The target is an RxLR effector protein from Phytophthora parasitica, possibly a single domain of it.

Target sequence: MRKRSYVRQKQQILQEFVTKAEEYRLNKWLTNGETTYDVWTKLKLEDIPIDELNQFPAFKTYVKYAQQFDDDAYRNWRAYDHPQMVGNSEKEMSVKLWLWAEHKRPDEYVRMALGLER

Starting minibinder sequence: MKKKKKKKKDFFLFIYRKVRKKFDAINKKDKKDKSGKKSDDSPWKKMKFTINIIQKLIKKFKKRN

All structures and binding effects described here come from computation, not measurement.

The first variant combines Leu13Tyr, Tyr16Glu, Thr50Ile and Ile51Trp, and is predicted to impair binding severely. No reliable bound arrangement emerges, so only the original contacts offer clues. In the binder's first helix, Leu13 rests against target Val110, Arg111, Leu114 and Leu116, while Tyr16 lies on target Leu97, Trp100, Ala101 and Val110. A charge in this largely nonpolar patch could be costly, as could extra bulk at positions 13 and 51, but no single replacement can be blamed.

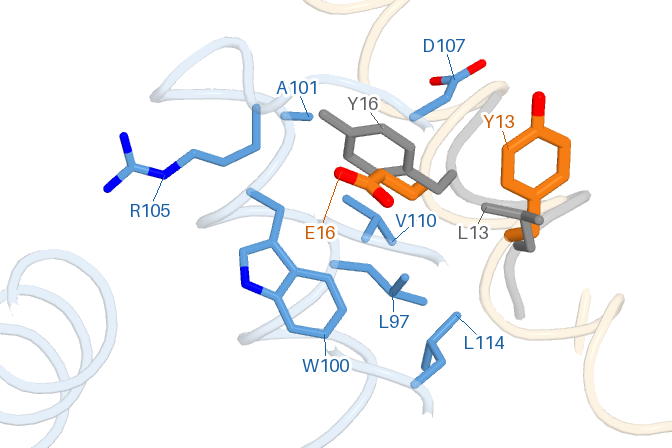
Tyr16Glu and Leu13Tyr laid onto the earlier design's pose near target Leu97, Trp100, Val110 and Leu114, with old side chains in gray, new ones in orange and target residues in blue. Throughout, dashed lines are the polar contacts of just the one model drawn; the text follows the consensus of the predictions, so the two can differ.

Asp10Glu, in the first helix, is predicted to be neutral. Aspartate only grazes target Leu116, whereas the longer glutamate packs against it. The added contact with this loop residue appears to count for little, and the starting design remains the running best.

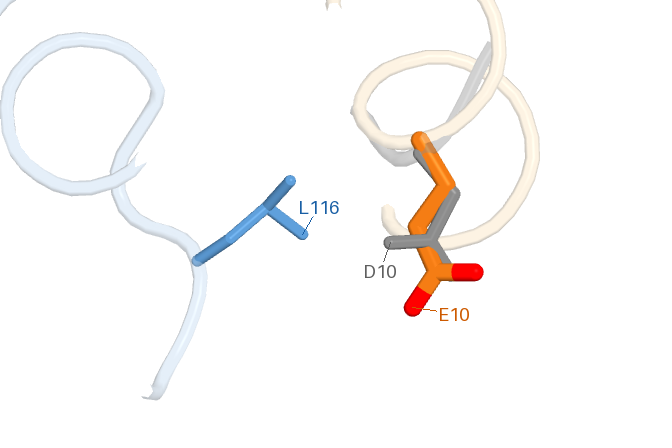
Asp10Glu beside target Leu116.

Ile58Leu, in the second helix, leaves predicted binding essentially unchanged. Isoleucine lies against target Glu90, while leucine only brushes Glu90 and Ser94. Close packing at this polar part of the target therefore seems dispensable.

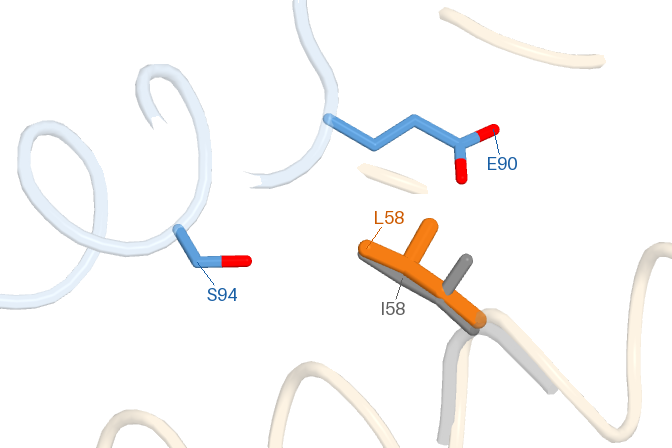
Ile58Leu with target Glu90 and Ser94.

A variant carrying Lys6Tyr, Leu13Asp, Met47Val and Ile58Tyr is a poorer predicted binder than the running best. Asp13 keeps target Arg111 and Leu116 but loses the nonpolar Val110 and Leu114, and the binder's neighboring Arg17 gives up its salt bridge to target Asp107. The shorter Val47 still reaches target Trp98 but no longer Phe59. Tyr6 finds no stable partner, and a new hydrogen bond from Tyr58 to target Glu90 does not rescue the combination. Reduced hydrophobic packing in both helices is a plausible cause.

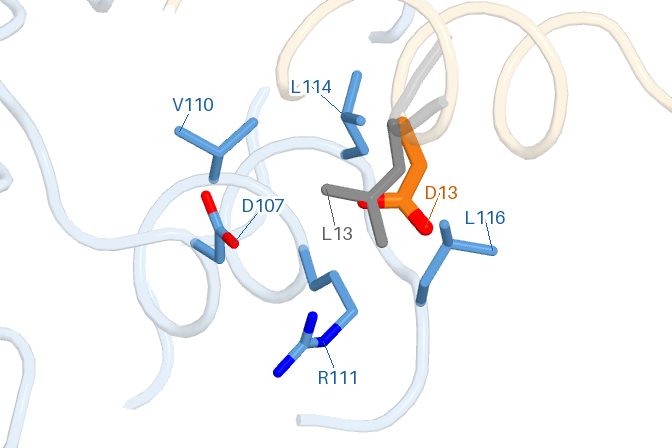
Leu13Asp among target Asp107, Val110, Arg111, Leu114 and Leu116.

Together, Leu13Val, Arg20Ala, Trp44Gln and Asn52Val are predicted to be tolerated, with no clear gain. Val13 retains only target Arg111, and Ala20 loses arginine's contacts with target Ala101, Lys104 and Arg105. Gln44 just grazes target Asn54, and Val52 packs against target Asp51 instead of hydrogen bonding to it. New interactions may compensate, including a salt bridge from binder Asp10 to target Arg111. Since Val13 also sheds contacts, lost packing at position 13 probably cannot explain the preceding result by itself.

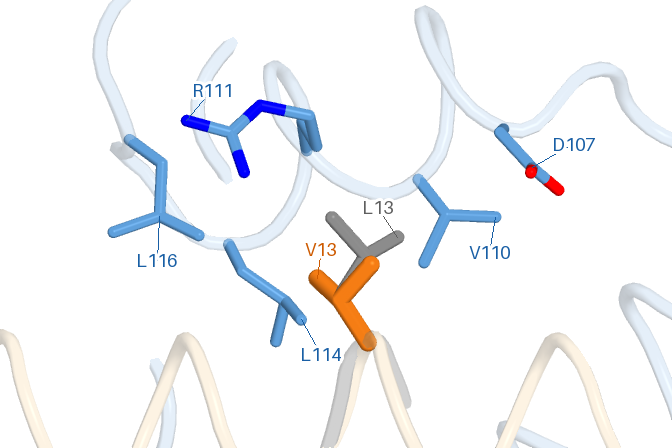
Leu13Val with target Val110, Arg111, Leu114 and Leu116.

Lys6Asp has no appreciable effect on computed binding. Both side chains make only glancing contact with target Leu116, so this position near the start of the first helix is probably too peripheral for a charge reversal to matter.

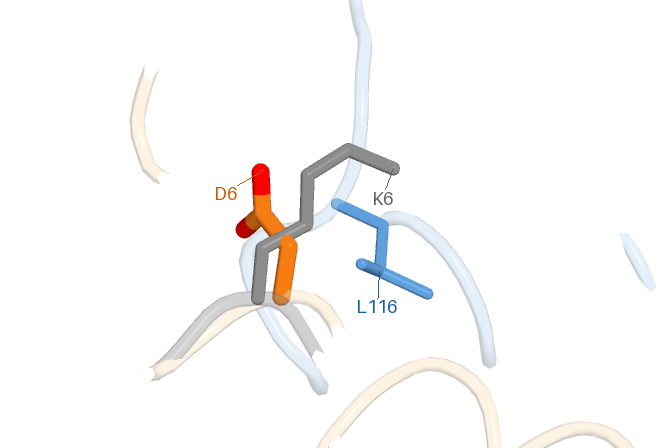
Lys6Asp near target Leu116.

With Arg20Trp, predicted binding again stays about level. Arginine packs against target Ala101 and Lys104 and donates a hydrogen bond to the backbone of Arg105. The tryptophan keeps only the Lys104 contact. As with alanine here, the hydrogen bond appears to be expendable.

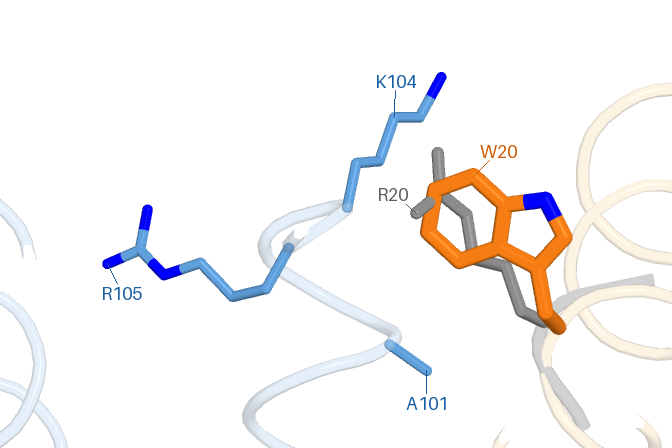
Arg20Trp beside target Ala101, Lys104 and Arg105.

The combination of Asp10Ser, Ile15Phe, Phe23Ala and Ile54Val is computed to be neither favorable nor unfavorable. Ser10 remains marginal, Phe15 has less contact with target Leu97 than isoleucine does, and Val54 preserves the packing on target Ser94 and Leu97. Ala23 gives up the aromatic ring that covers target Trp98, Ala101 and Glu102. Binder Lys48 gains a salt bridge to target Asp51, but the contacts do not clearly explain why losing the ring costs so little.

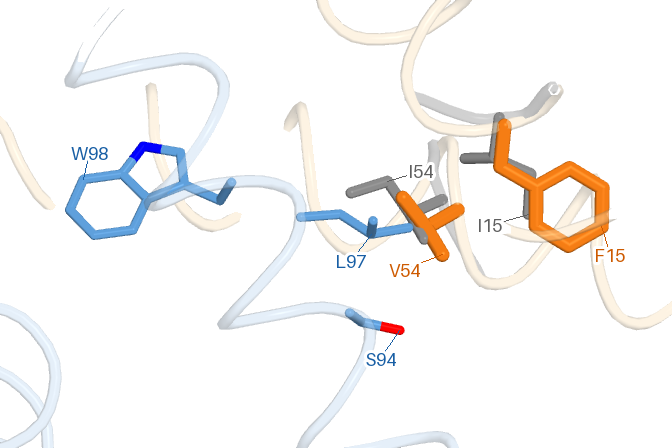
Ile54Val and Ile15Phe around target Ser94, Leu97 and Trp98.

Thr50Val yields a predicted binder on a par with the running best. A methyl takes the place of the hydroxyl in a side chain of nearly the same shape, and both residues rest on target Trp98. The hydroxyl thus seems unimportant at this spot on the second helix.

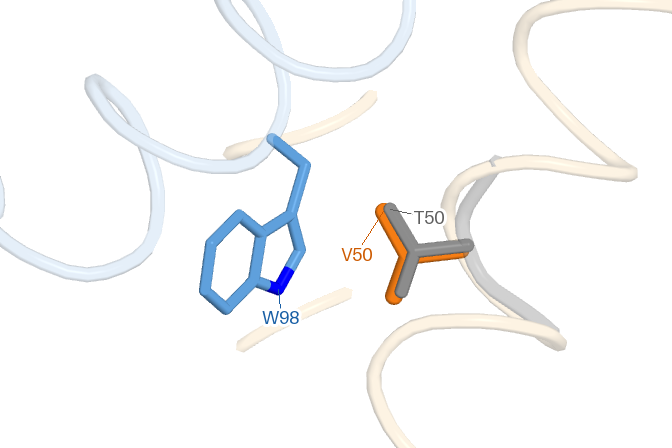
Thr50Val against target Trp98.

Lys9Gln is predicted to be tolerated, without benefit. Glutamine keeps lysine's contacts with target Val86 and Leu116 and adds Leu114, while in the other helix binder Trp44 loses target Asn54 and Phe59. With nonpolar partners, position 9 apparently has no need of a positive charge.

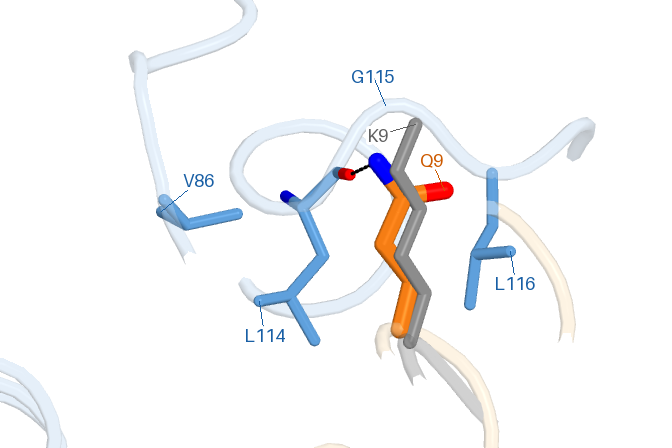
Lys9Gln with target Val86, Leu114, Gly115 and Leu116.

Ile51Lys is computed to be unfavorable. The binder's isoleucine sits against target Ile50, Ser94 and Val95. Lysine keeps Ile50 but leaves Ser94 and Val95, forming a salt bridge with target Asp51, which in turn loses its contacts with binder Lys48 and Asn52. This single replacement suggests that an ion pair is a poor substitute for filling the largely hydrophobic site, and it is not carried forward.

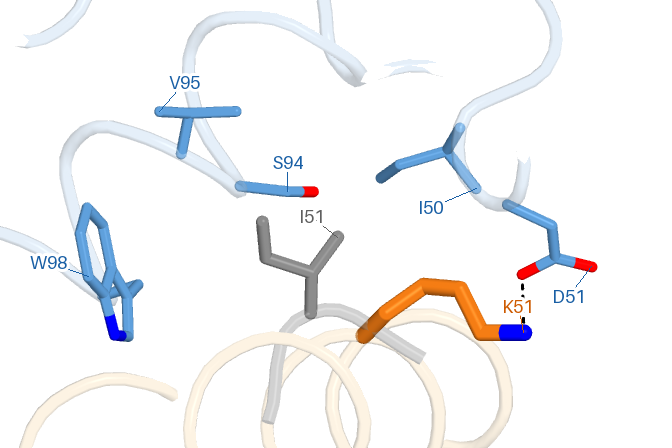
Ile51Lys among target Ile50, Asp51, Ser94, Val95 and Trp98.

Trp44Tyr makes little difference to predicted binding. The smaller ring keeps target Asn54 and Lys60 but loses Phe59. Considered alongside the earlier glutamine, this suggests that a large aromatic is optional at this end of the second helix.

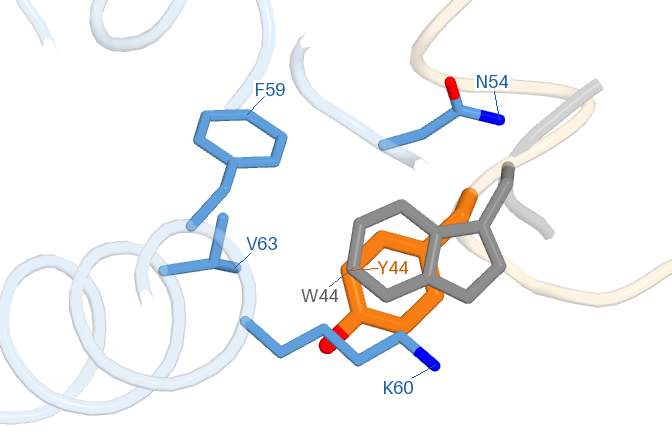
Trp44Tyr beside target Asn54, Phe59, Lys60 and Val63.

Combining Lys8Phe, Leu13His, Tyr16Gln and Asn52Gln is predicted to be highly damaging, and the complex cannot be modelled with confidence. In the running best, Lys8 only skims target Gly87, and Asn52 makes a hydrogen bond to target Asp51 that several tolerated variants lack. Suspicion therefore falls on positions 13 and 16, where more polar side chains would face the nonpolar surface around target Val110. The first variant also alters this pair, but neither separates their effects.

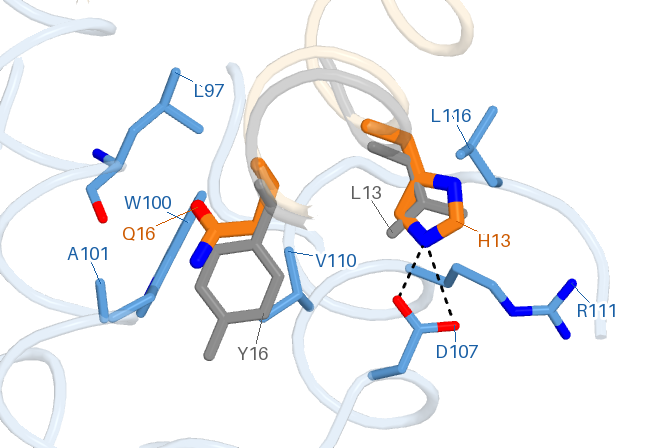
Tyr16Gln and Leu13His with target Leu97, Trp100, Ala101, Val110 and Leu116.

Arg20Tyr is computed to be neutral. Like tryptophan, tyrosine packs only on target Lys104 and forgoes the hydrogen bond to the Arg105 backbone. Binder Asp24 gains a salt bridge with Lys104, which may offset the loss. The starting design is still the running best.

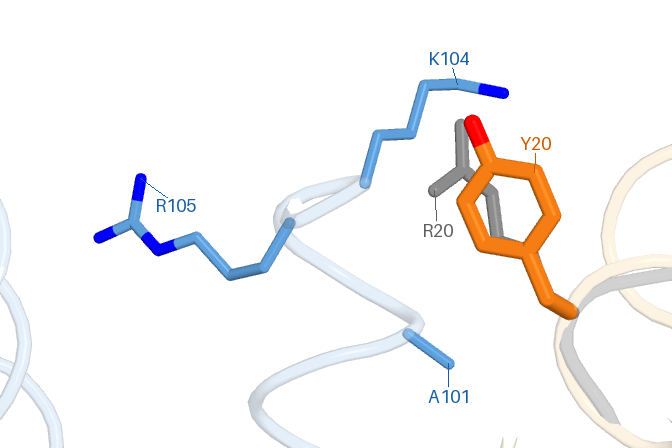
Arg20Tyr near target Ala101, Lys104 and Arg105.

Ile51Leu is predicted to improve binding and becomes the running best. Leucine touches the same target residues as isoleucine, namely Ile50, Ser94 and Val95, so the contacts alone do not explain the gain. Leucine branches farther from the backbone and may fit the site more comfortably, and it is also generally better suited to a helix. Unlike lysine, it keeps the site nonpolar.

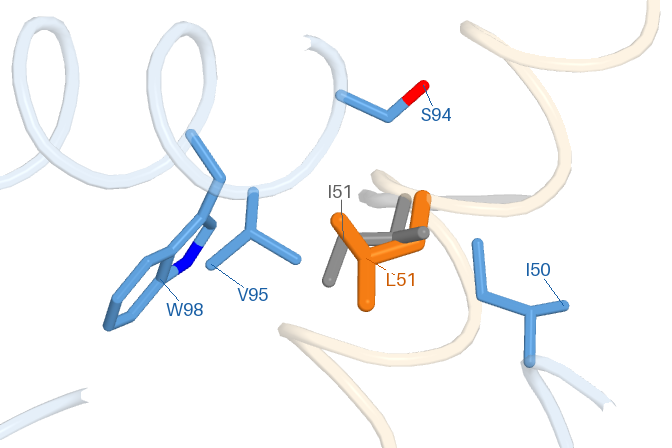
Ile51Leu among target Ile50, Ser94, Val95 and Trp98.

Adding Lys8Leu, Lys9Ala, Tyr16Val and Lys48Met to the Leu51 design is predicted to be advantageous, and all four are retained. Val16 cannot make tyrosine's hydrogen bonds to the backbone of target Trp100 and Arg105, but it keeps the packing on Trp100, Ala101 and Val110 and adds Leu97. Met48 extends lysine's contact with target Asp51 to Leu53 and Asn54. Leu8 loses the salt bridge that Lys8 makes to target Glu90 in the Leu51 design, and Ala9 keeps target Leu116 but not Leu114. Better nonpolar packing may outweigh the lost polar bonds, although no one replacement can be credited.

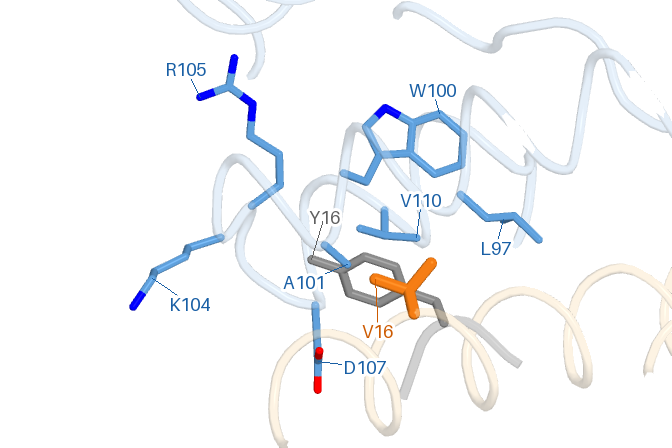
Tyr16Val with target Leu97, Trp100, Ala101, Arg105 and Val110.

This variant is the best design overall. It differs from the start by Lys8Leu, Lys9Ala, Tyr16Val, Lys48Met and Ile51Leu, and is a better predicted binder with a confidently modelled interface.

Final sequence: MKKKKKKLADFFLFIVRKVRKKFDAINKKDKKDKSGKKSDDSPWKKMMFTLNIIQKLIKKFKKRN

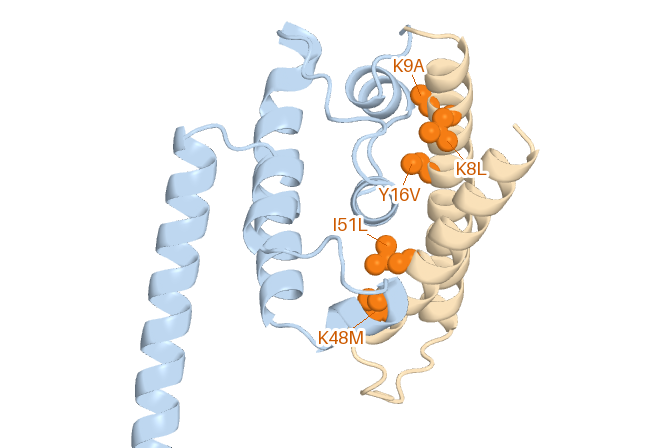
The final complex, with the target in pale blue, the binder in pale orange and the side chains that differ from the start as orange spheres.

The predictions favor a binder whose two helices present nonpolar side chains to the target surface running from Ile50 and Val95, through Leu97 and Trp98, to Ala101 and Val110. The clearest evidence concerns binder position 51, where leucine is preferred to isoleucine and lysine is disfavored despite its salt bridge. Position 16 appears to need a hydrophobic side chain, though not necessarily an aromatic or a hydrogen bond donor, and position 13 accommodates leucine or valine. Methionine at 48 belongs to the best combination, but its separate contribution is unknown.

In the final model, binder Phe12, Ile15, Met47, Thr50 and Ile54 complete the packing around target Leu97 and Trp98. Binder Arg17 and Arg20 pair with target Asp107, binder Asp24 with target Lys104, and binder Lys62 with target Glu90. Positions 6, 9, 10, 20, 23, 44 and 58 accept at least some changes, and extra contacts there bring no evident reward. The predictions argue against placing charged or polar residues at 13 and 16 together, and against trading hydrophobic packing at 51 for an ion pair.